Researcher: The target is an inorganic diphosphatase from the Terrabacteria group: MKPDLTFFLGQTVRVVVDRPLGSRHPRWPDLVYPVNYGELPGTVGGDGHPIDAYLLGWDRPVREARGVVTAVIVREDDAEDKLVVGRPGAHWTDAEIMKAVSFQEQYFQARAVR

The starting antibody Fv, numbered sequentially along each chain, is: VH: QVQLQESGPGLVKPSETLSLTCTVSGFSVRGSEWHWVRQAPGKGLEWLGVINLNLGAKYNTPFTSRLTISVDTSKNQFSLKLSSVTAADTAVYYCAREKHDIFSHWGQGTLVTVSS VL: EIVLTQSPDFQSVTPKEKVTITCRASQSVGTGVHWYQQKPDQSPKLLIKHASTLISGIPSRFSGSGSGTDFTLTINSLEAEDAATYYCQQTKGLPITFGQGTKLEIK

Structure prediction before any mutation:
């Protein structure tokens, strides 16, 4: 049973980035991250580890950021849902969100929930 | 609950193929990076290799000619085959899940003894 | 291959004492070192990730530090339940490697 991450919608959260925008996966360098990707420190996601988050609206790599949770990426075939954290004051459609995260989410039955 | 569980024969004859399966519960085997690690009795931990279904496998150098790691999405499992085993391959074998460069979950381990 | 060398190999320690275990990498691994505790007949248990980040649920007496080539695991006030073998691991490069282990016993 995975936690309901919709509790986070609309909240400002801190994301610590371990996959900066433009970085390559250390084991498969052909995988390039098109967005900053990281986790919310001090949280517990469906896997018992901090909740993962995509940062949208940053056009350069960052080590951490504060932003507003604008969506949950619900994976129907996995225990680990993800957050989408947007730059304050910016707005995205569901289609724009899914396009931005598709590099990783294309392998799951995933949708944006707001 | 999220769990990894190794299974397979506990005894393998020299020169044959060691075959183990890790059953994954609570996660899709489609995501994440899936590792095999072993530990000979009384010894340290030795990394064998990793697989990501979509990106392929990487193997530790001594094992590149003998080791195959594969994924079975229909059973939500990943597997290890190690050919041409000797007594030196006697060990506890662990499967593990990687998240953000750490091994976030480990199986309980299964002892495989190579003996005639 | 990045070799991790732990020190000491073995230490017998009185409860409540401070224990320091070191891990030295043969080349820089940034902060890509993680620490595990393993008790007999159990799988390794992650204590510290990325050199210094304590895993949720691990007692605060455990801490980690270091970057580059030199890393330290500290147990500030040893408890009897901390008797175990401790391993460092690097995930910066392939192959992934572990230190040879440090066995702690209680006097």
């Amino acid at each position: 049973m995975k936690p309901d991450l919709t509790f986070f919608l609309g909240q400002t959260v801190r994301v610590v980035v371990d996959r900066p925008l433009g970085s390559r996966h250390p084991r498969w360098p052909d995988l390039v991250y098109p967005v900053n990707y990281g986790e919310l420190p001090g949280t517990v996601g469906g896997d018992g580890h901090p909740i993962d988050a995509y940062l949208l609206g940053w056009d350069r790599p960052v080590r951490e950021a504060r932003g507003v949770v604008t969506a949950v990426i619900v994976r129907e075939d996995d225990a680990e849902d993800k957050l989408v954290v947007g730059r304050p004051g910016a707005h995205w459609t569901d289609a724009e969100i899914m396009k931005a995260v598709s590099f990783q989410e294309q392998y799951f039955q995933a949708r944006a929930v707001r | 609950q999220v769990q990894l569980q190794e299974s397979g024969p506990g005894l393998v004859k020299p020169s044959e193929t060691l075959s183990l399966t890790c059953t994954v519960s609570g996660f899709s085997v489609r995501g994440s990076e899936w590792h095999w690690v072993r530990q000979a009795p009384g010894k340290g931990l030795e990394w064998l290799g990793v697989i990501n279904l979509n990106l392929g496998a990487k193997y530790n150098t001594p094992f590149t000619s003998r080791l195959t790691i594969s994924v079975d999405t229909s059973k939500n499992q990943f597997s290890l085959k190690l050919s041409s085993v000797t007594a030196a391959d006697t060990a506890v074998y662990y499967c593990a899940r990687e998240k953000h460069d750490i091994f976030s979950h480990w199986g309980q381990g299964t002892l495989v003894t190579v003996s005639s | 291959e990045i070799v991790l060398t732990q020190s000491p190999d073995f230490q017998s320690v009185t409860p409540k004492e401070k224990v320091t275990i070191t891990c030295r990498a043969s080349q820089s691994v940034g902060t890509g070192v993680h620490w595990y505790q393993q008790k007999p007949d159990q799988s390794p248990k992650l204590l510290i990730k990325h050199a210094s980040t304590l895993i949720s649920g691990i007692p605060s007496r455990f801490s980690g530090s270091g970057s580059g080539t030199d890393f330290t695991l500290t147990i500030n006030s040893l408890e009897a339940e901390d008797a175990a073998t401790y391993y460092c691991q690097q995930t910066k490069g392939l192959p992934i490697t572990f230190g040879q282990g440090t066995k702690l016993e209680i006097k």

Modeller: Every structure and outcome here is computed, with nothing measured in a lab.

Researcher: Up, down or flat: how does heavy H100T affect predicted binding?

Modeller: Up, so it becomes the incumbent. In CDR-H3, heavy His100 hydrogen-bonds to target Asp18 and Asp52 and touches Tyr37 and Gly38. The smaller threonine simply rests against target Asp18 and Arg19. Elsewhere, heavy Glu33 gains a hydrogen bond to target His25, and light Ile96 meets target Arg27. The benefit may come from that resettling, since the local losses don't explain it.

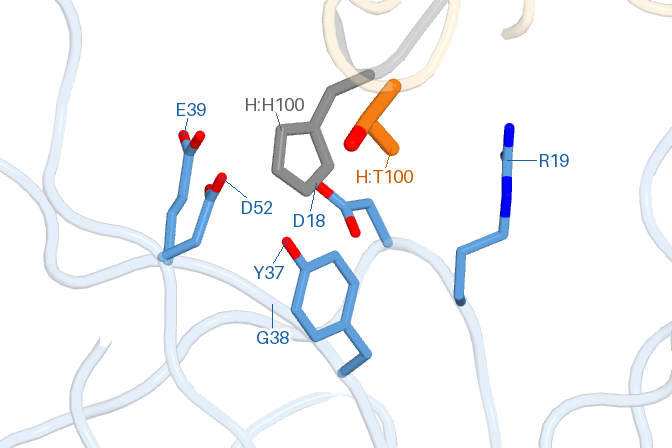
Heavy H100T, with the old side chain gray, the new one orange, and target residues including Asp18, Arg19 and Asp52 blue. Here and below, any dashes link polar atoms that lie close in one sampled model; the description keeps to bonds found in a majority of the models.

Researcher: Would one anticipate light K49R with light L94V to bind less well than the incumbent?

Modeller: Yes, weaker binding is anticipated. The framework arginine keeps lysine's salt bridge to target Glu39, and the CDR-L3 valine still touches target Arg27, so the contacts leave the drop unexplained.

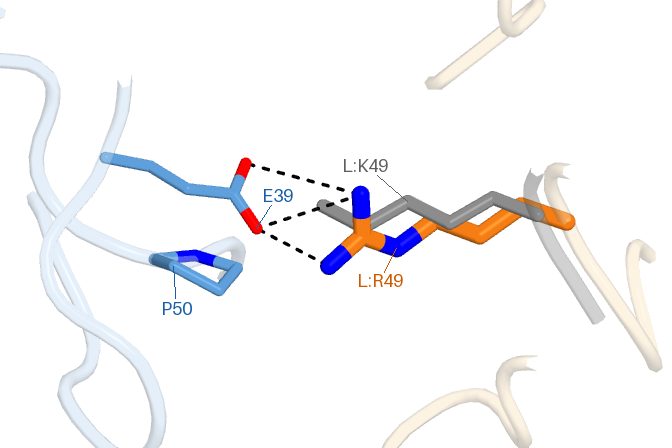
Light K49R beside target Glu39 and Pro50.

Researcher: Is the heavy E33I variant predicted to be the better binder?

Modeller: No, predicted comparable, so it isn't kept. This CDR-H1 position loses its hydrogen bond to target His25 but stays against target Trp28. A hydrocarbon side chain beside the indole may offset the loss.

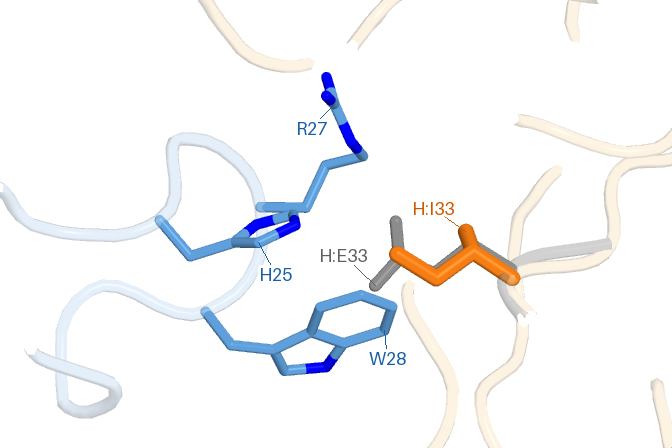
Heavy E33I with target His25, Arg27 and Trp28.

Researcher: Does predicted binding go up, down or stay flat with light K49Y and light T91E?

Modeller: Down, sharply. Tyrosine replaces the salt bridge to target Glu39 with a neutral hydrogen bond. In CDR-L3, light Glu91 loses threonine's backbone-mediated hydrogen bond to target Arg27, and light Ile96 parts from that arginine too. Either mutation could be responsible.

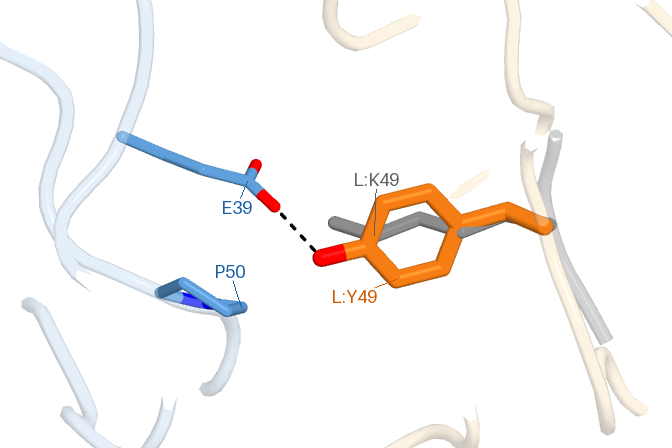
Light K49Y near target Glu39 and Pro50.

Researcher: Would one expect heavy N54H to weaken binding?

Modeller: No, comparable binding is expected, and the incumbent stays. Asparagine and histidine both lie against target Tyr107 from CDR-H2, and the ring adds no new contact.

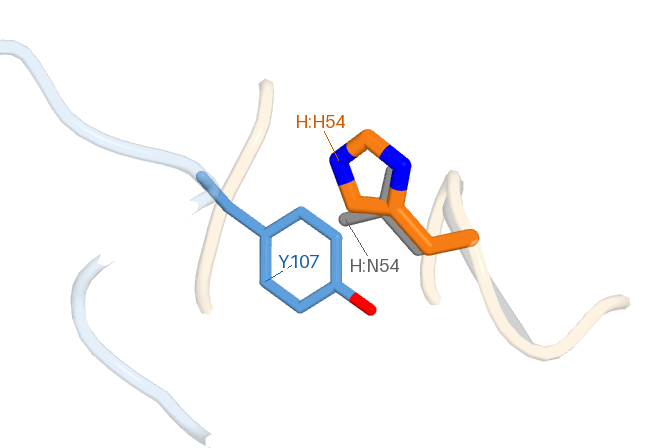
Heavy N54H next to target Tyr107.

Researcher: Is heavy R97I with light L94E predicted to bind better?

Modeller: No, predicted worse. Heavy Arg97 in CDR-H3 forms salt bridges with target Asp47 and Glu80, whereas isoleucine makes no lasting contact. Light Glu94 only grazes target Arg27, which also loses its bonds to heavy Asp101 and light Thr91. Lost charge pairing is a plausible cost, but the mutations can't be separated.

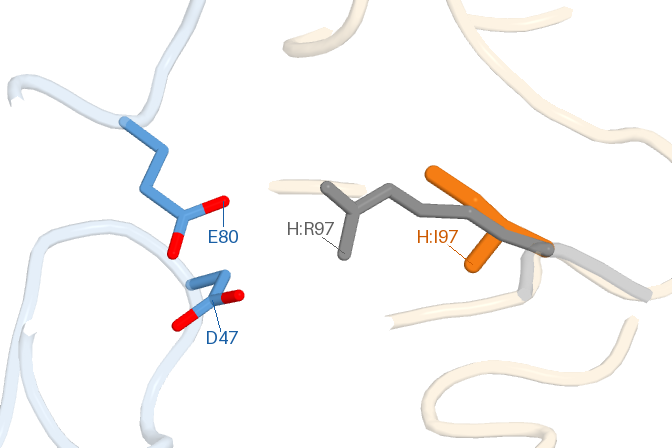
Heavy R97I with target Asp47 and Glu80.

Researcher: Up, down or flat: what is the prediction for heavy L55F?

Modeller: Flat, so leucine stays. In CDR-H2, it touches target Trp28 and makes a backbone-mediated hydrogen bond there. Phenylalanine loses that bond but extends to target Leu31 and Tyr107, apparently an even trade.

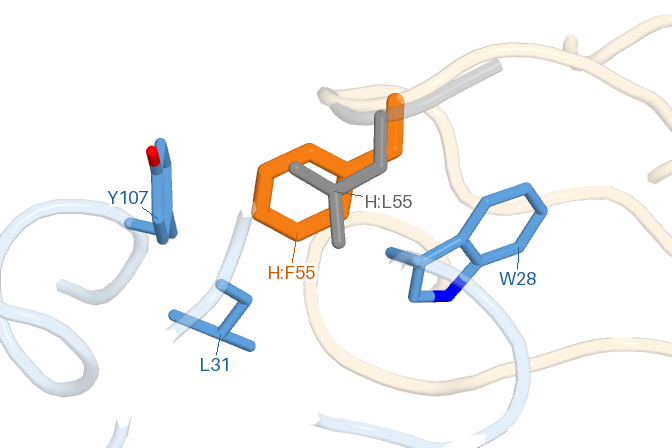
Heavy L55F among target Trp28, Leu31 and Tyr107.

Researcher: Would one anticipate weaker binding from heavy L55F combined with the reversion heavy T100H?

Modeller: No, comparable binding is anticipated, and neither is adopted. Histidine recovers its hydrogen bonds to target Asp18 and Asp52, while phenylalanine meets target Trp28 and Leu31. Threonine's earlier advantage may therefore depend on the surrounding sequence.

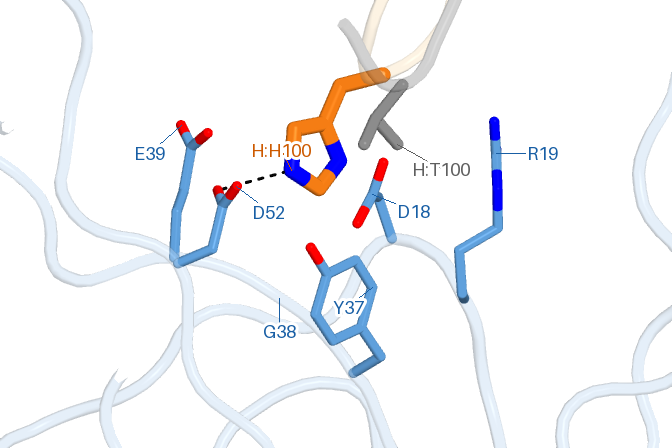
Heavy T100H with target Asp18, Arg19, Tyr37 and Asp52.

Researcher: Are heavy E33T and heavy S104H together predicted to make a better binder?

Modeller: No, predicted comparable, so the incumbent holds. Threonine keeps contact with target Trp28 but drops the hydrogen bond to target His25. In CDR-H3, histidine adds a hydrogen bond to target His49, which serine merely touches. The effects may cancel, or both may be small.

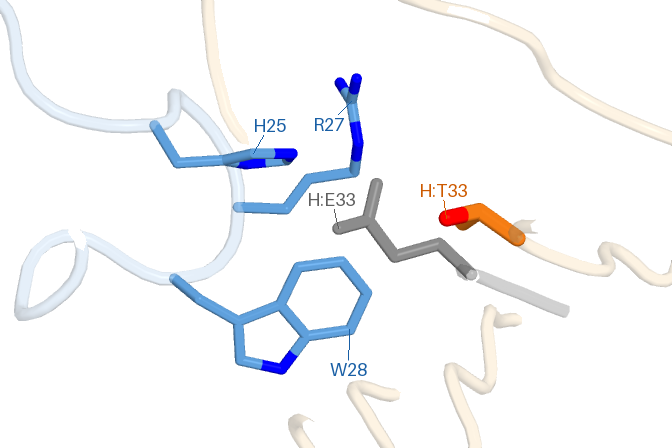
Heavy E33T beside target His25, Arg27 and Trp28.

Researcher: Is predicted binding up, down or flat for heavy D101H?

Modeller: Down. Heavy Asp101 in CDR-H3 forms salt bridges with target Arg19 and Arg27. Histidine instead hydrogen-bonds to target Arg19 and the Asp18 backbone, and light Thr91 loses its bond to target Arg27. A site flanked by arginines seems to prefer a negative charge to a mostly neutral ring.

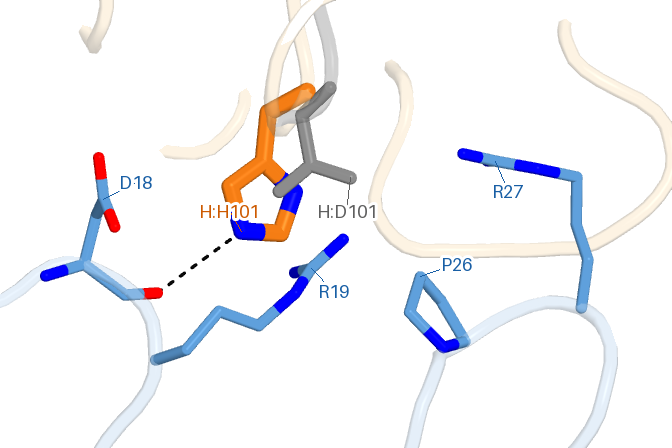
Heavy D101H amid target Asp18, Arg19, Pro26 and Arg27.

Researcher: Would one expect heavy G31V with heavy G56W to bind less well than the incumbent?

Modeller: Yes, much weaker binding is expected. Both glycines hardly reach the target. Valine in CDR-H1 now meets target Asp78 and Phe108, and tryptophan in CDR-H2 meets target Trp28, but heavy Leu55 loses its hold on that residue. The added bulk may crowd neighbours or disturb loop shapes that glycine allows.

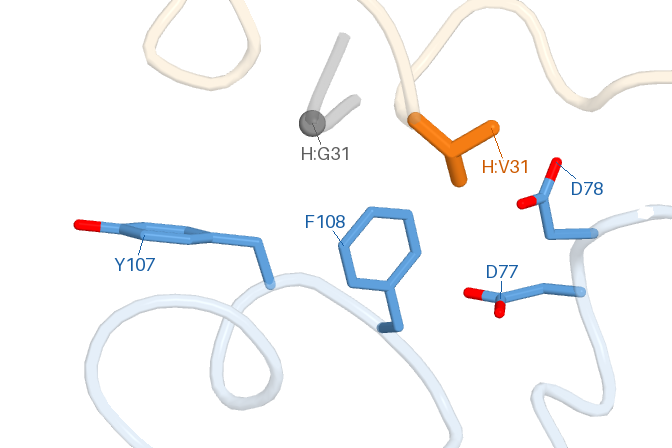
Heavy G31V with target Asp77, Asp78, Tyr107 and Phe108.

Researcher: Is heavy N52H with light I55S predicted to be the better binder?

Modeller: Yes, predicted better, and both join the incumbent. In CDR-H2, heavy Asn52 touches only target Trp28, while histidine also reaches target Tyr107, plausibly because its ring suits aromatic neighbours. In CDR-L2, serine brushes target His49, where isoleucine has no consistent contact. Heavy Ser28 and Ser104 also gain backbone hydrogen bonds. Neither mutation can be credited alone.

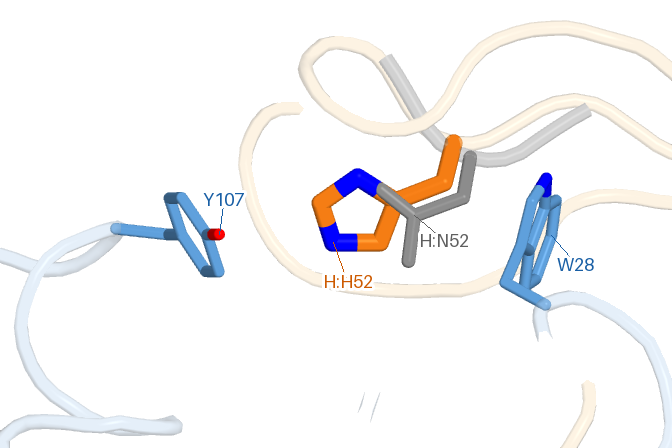
Heavy N52H with target Trp28 and Tyr107.

Researcher: Up, down or flat: how do heavy S32N and heavy E33I together affect predicted binding?

Modeller: Up, and both are carried forward. In CDR-H1, heavy Ser32 scarcely meets target Phe108, whereas asparagine lies against it and hydrogen-bonds to target Asp78. Isoleucine stays on target Trp28, giving up glutamate's hydrogen bond to target His25 and the salt bridge it now has with target Arg27. E33I alone is flat on the earlier incumbent, which hints that the asparagine or the combination matters.

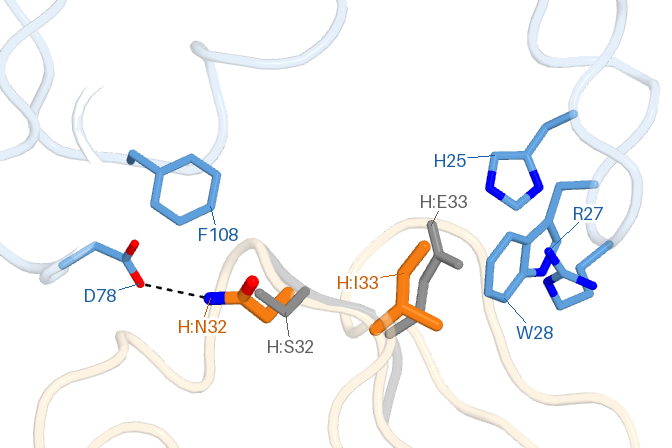
Heavy S32N and E33I with target His25, Arg27, Trp28, Asp78 and Phe108.

Researcher: Would one anticipate weaker binding from heavy G56L with heavy S104R?

Modeller: Yes, weaker binding is anticipated. Leucine gains a backbone-mediated hydrogen bond to target Trp28. Arginine, like serine, bonds to target His49, but heavy Lys99 loses contact with that histidine. Crowding at either position is possible, though the contacts don't settle it.

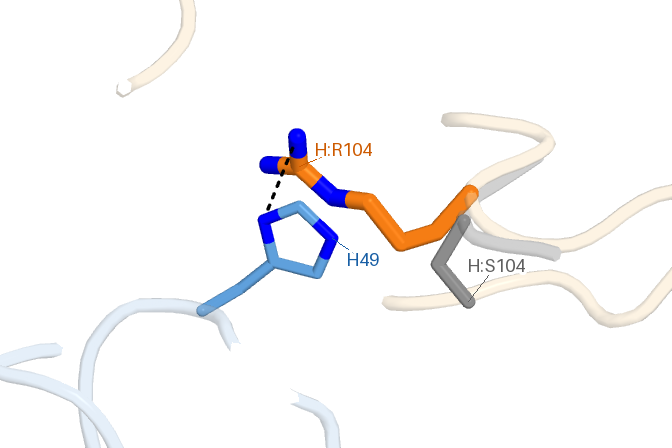
Heavy S104R beside target His49.

Researcher: Is heavy G56V with heavy K99V predicted to bind better?

Modeller: No, predicted far worse. Heavy Lys99 in CDR-H3 forms salt bridges with target Asp47, Asp52 and Glu80 and hydrogen-bonds to the target Pro50 backbone. Short, uncharged valine hardly reaches those acids. That looks costly, but heavy Val56 may share the blame: it gains a backbone-mediated bond to target Trp28 while heavy Leu55 loses its own.

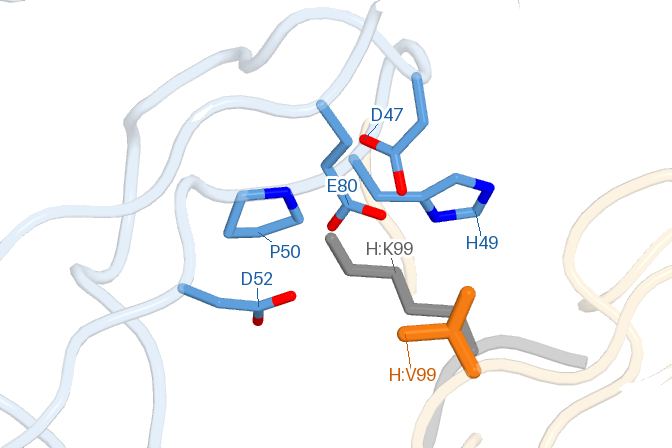
Heavy K99V with target Asp47, Pro50, Asp52 and Glu80.

Researcher: Is the prediction up, down or flat for heavy S28T with light G93A?

Modeller: Flat, so neither is kept. In CDR-H1, threonine preserves serine's backbone hydrogen bonds with target Asp77 and Asp78, and heavy Arg30 gains a salt bridge to target Asp77 without evident benefit. Light position 93, in CDR-L3, has no stable contact either way.

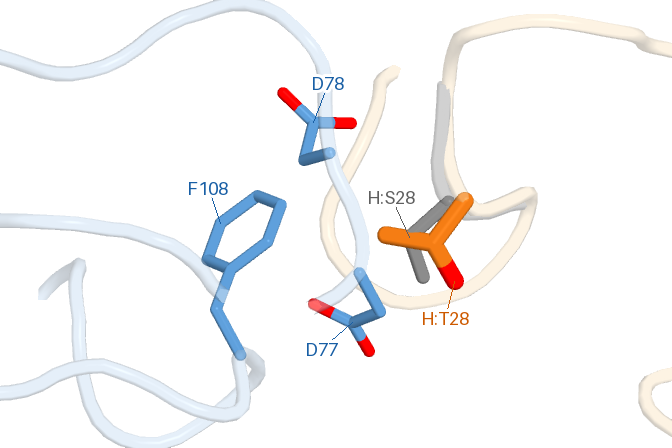
Heavy S28T near target Asp77, Asp78 and Phe108.

Researcher: Would one expect heavy G26F with heavy S28P to bind less well?

Modeller: No, comparable binding is expected, and the incumbent stands. In CDR-H1, phenylalanine keeps glycine's main-chain hydrogen bond with target Ala79. Proline, which lacks an amide hydrogen, loses the bonds to target Asp77 and Asp78 but nestles against both and target Phe108, which may compensate.

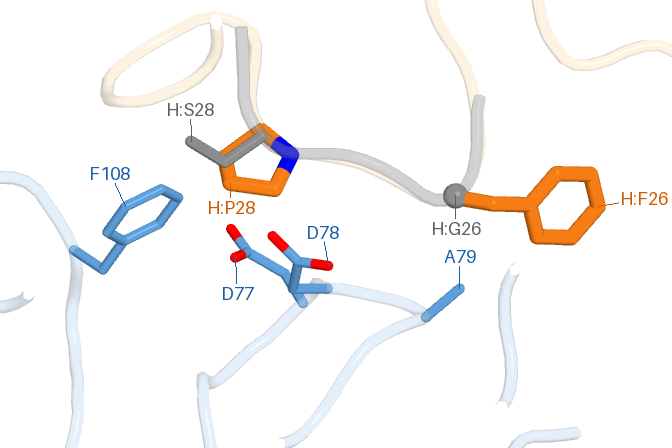
Heavy G26F and S28P with target Asp77, Asp78, Ala79 and Phe108.

Researcher: Which design comes out best overall?

Modeller: The one carrying heavy S32N, E33I, N52H and H100T with light I55S. It has a confidently modelled interface and is predicted to bind far better than the start: VH: QVQLQESGPGLVKPSETLSLTCTVSGFSVRGNIWHWVRQAPGKGLEWLGVIHLNLGAKYNTPFTSRLTISVDTSKNQFSLKLSSVTAADTAVYYCAREKTDIFSHWGQGTLVTVSS VL: EIVLTQSPDFQSVTPKEKVTITCRASQSVGTGVHWYQQKPDQSPKLLIKHASTLSSGIPSRFSGSGSGTDFTLTINSLEAEDAATYYCQQTKGLPITFGQGTKLEIK

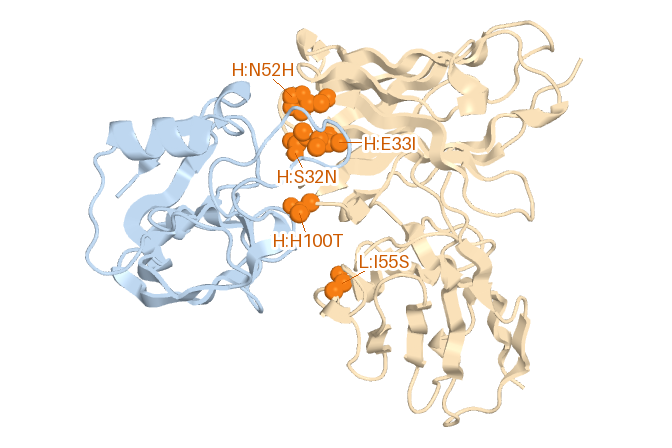
The whole final complex, with the target pale blue, the binder pale orange and side chains that differ from the start as orange spheres.

Researcher: What does this target want from a binder?

Modeller: The predictions favor matched charges in CDR-H3: positive heavy Arg97 and Lys99 facing the target's Asp47, Asp52 and Glu80 cluster, and negative heavy Glu98 and Asp101 facing its Arg19 and Arg27 patch. Of these, only heavy Asp101 is tested alone. Light Lys49 pairs with target Glu39, while light Thr91, Leu94 and Ile96 surround target Arg27.

Around target Trp28, Tyr107 and Phe108, they favor close-fitting side chains in combination: hydrophobic heavy Ile33 and Leu55, a ring at heavy His52, and an amide at heavy Asn32 that also bonds to target Asp78. Compact threonine suits heavy position 100, at least alongside heavy Leu55. Heavy positions 26, 28, 33, 54 and 55 tolerate the substitutions tried.

They disfavor removing the charges at heavy 97, 99 or 101, enlarging heavy Gly31 or Gly56, placing arginine at heavy 104, and altering light Lys49, Thr91 or Leu94, though most of that evidence comes from paired mutations. Extra contacts alone do not reliably improve predicted binding.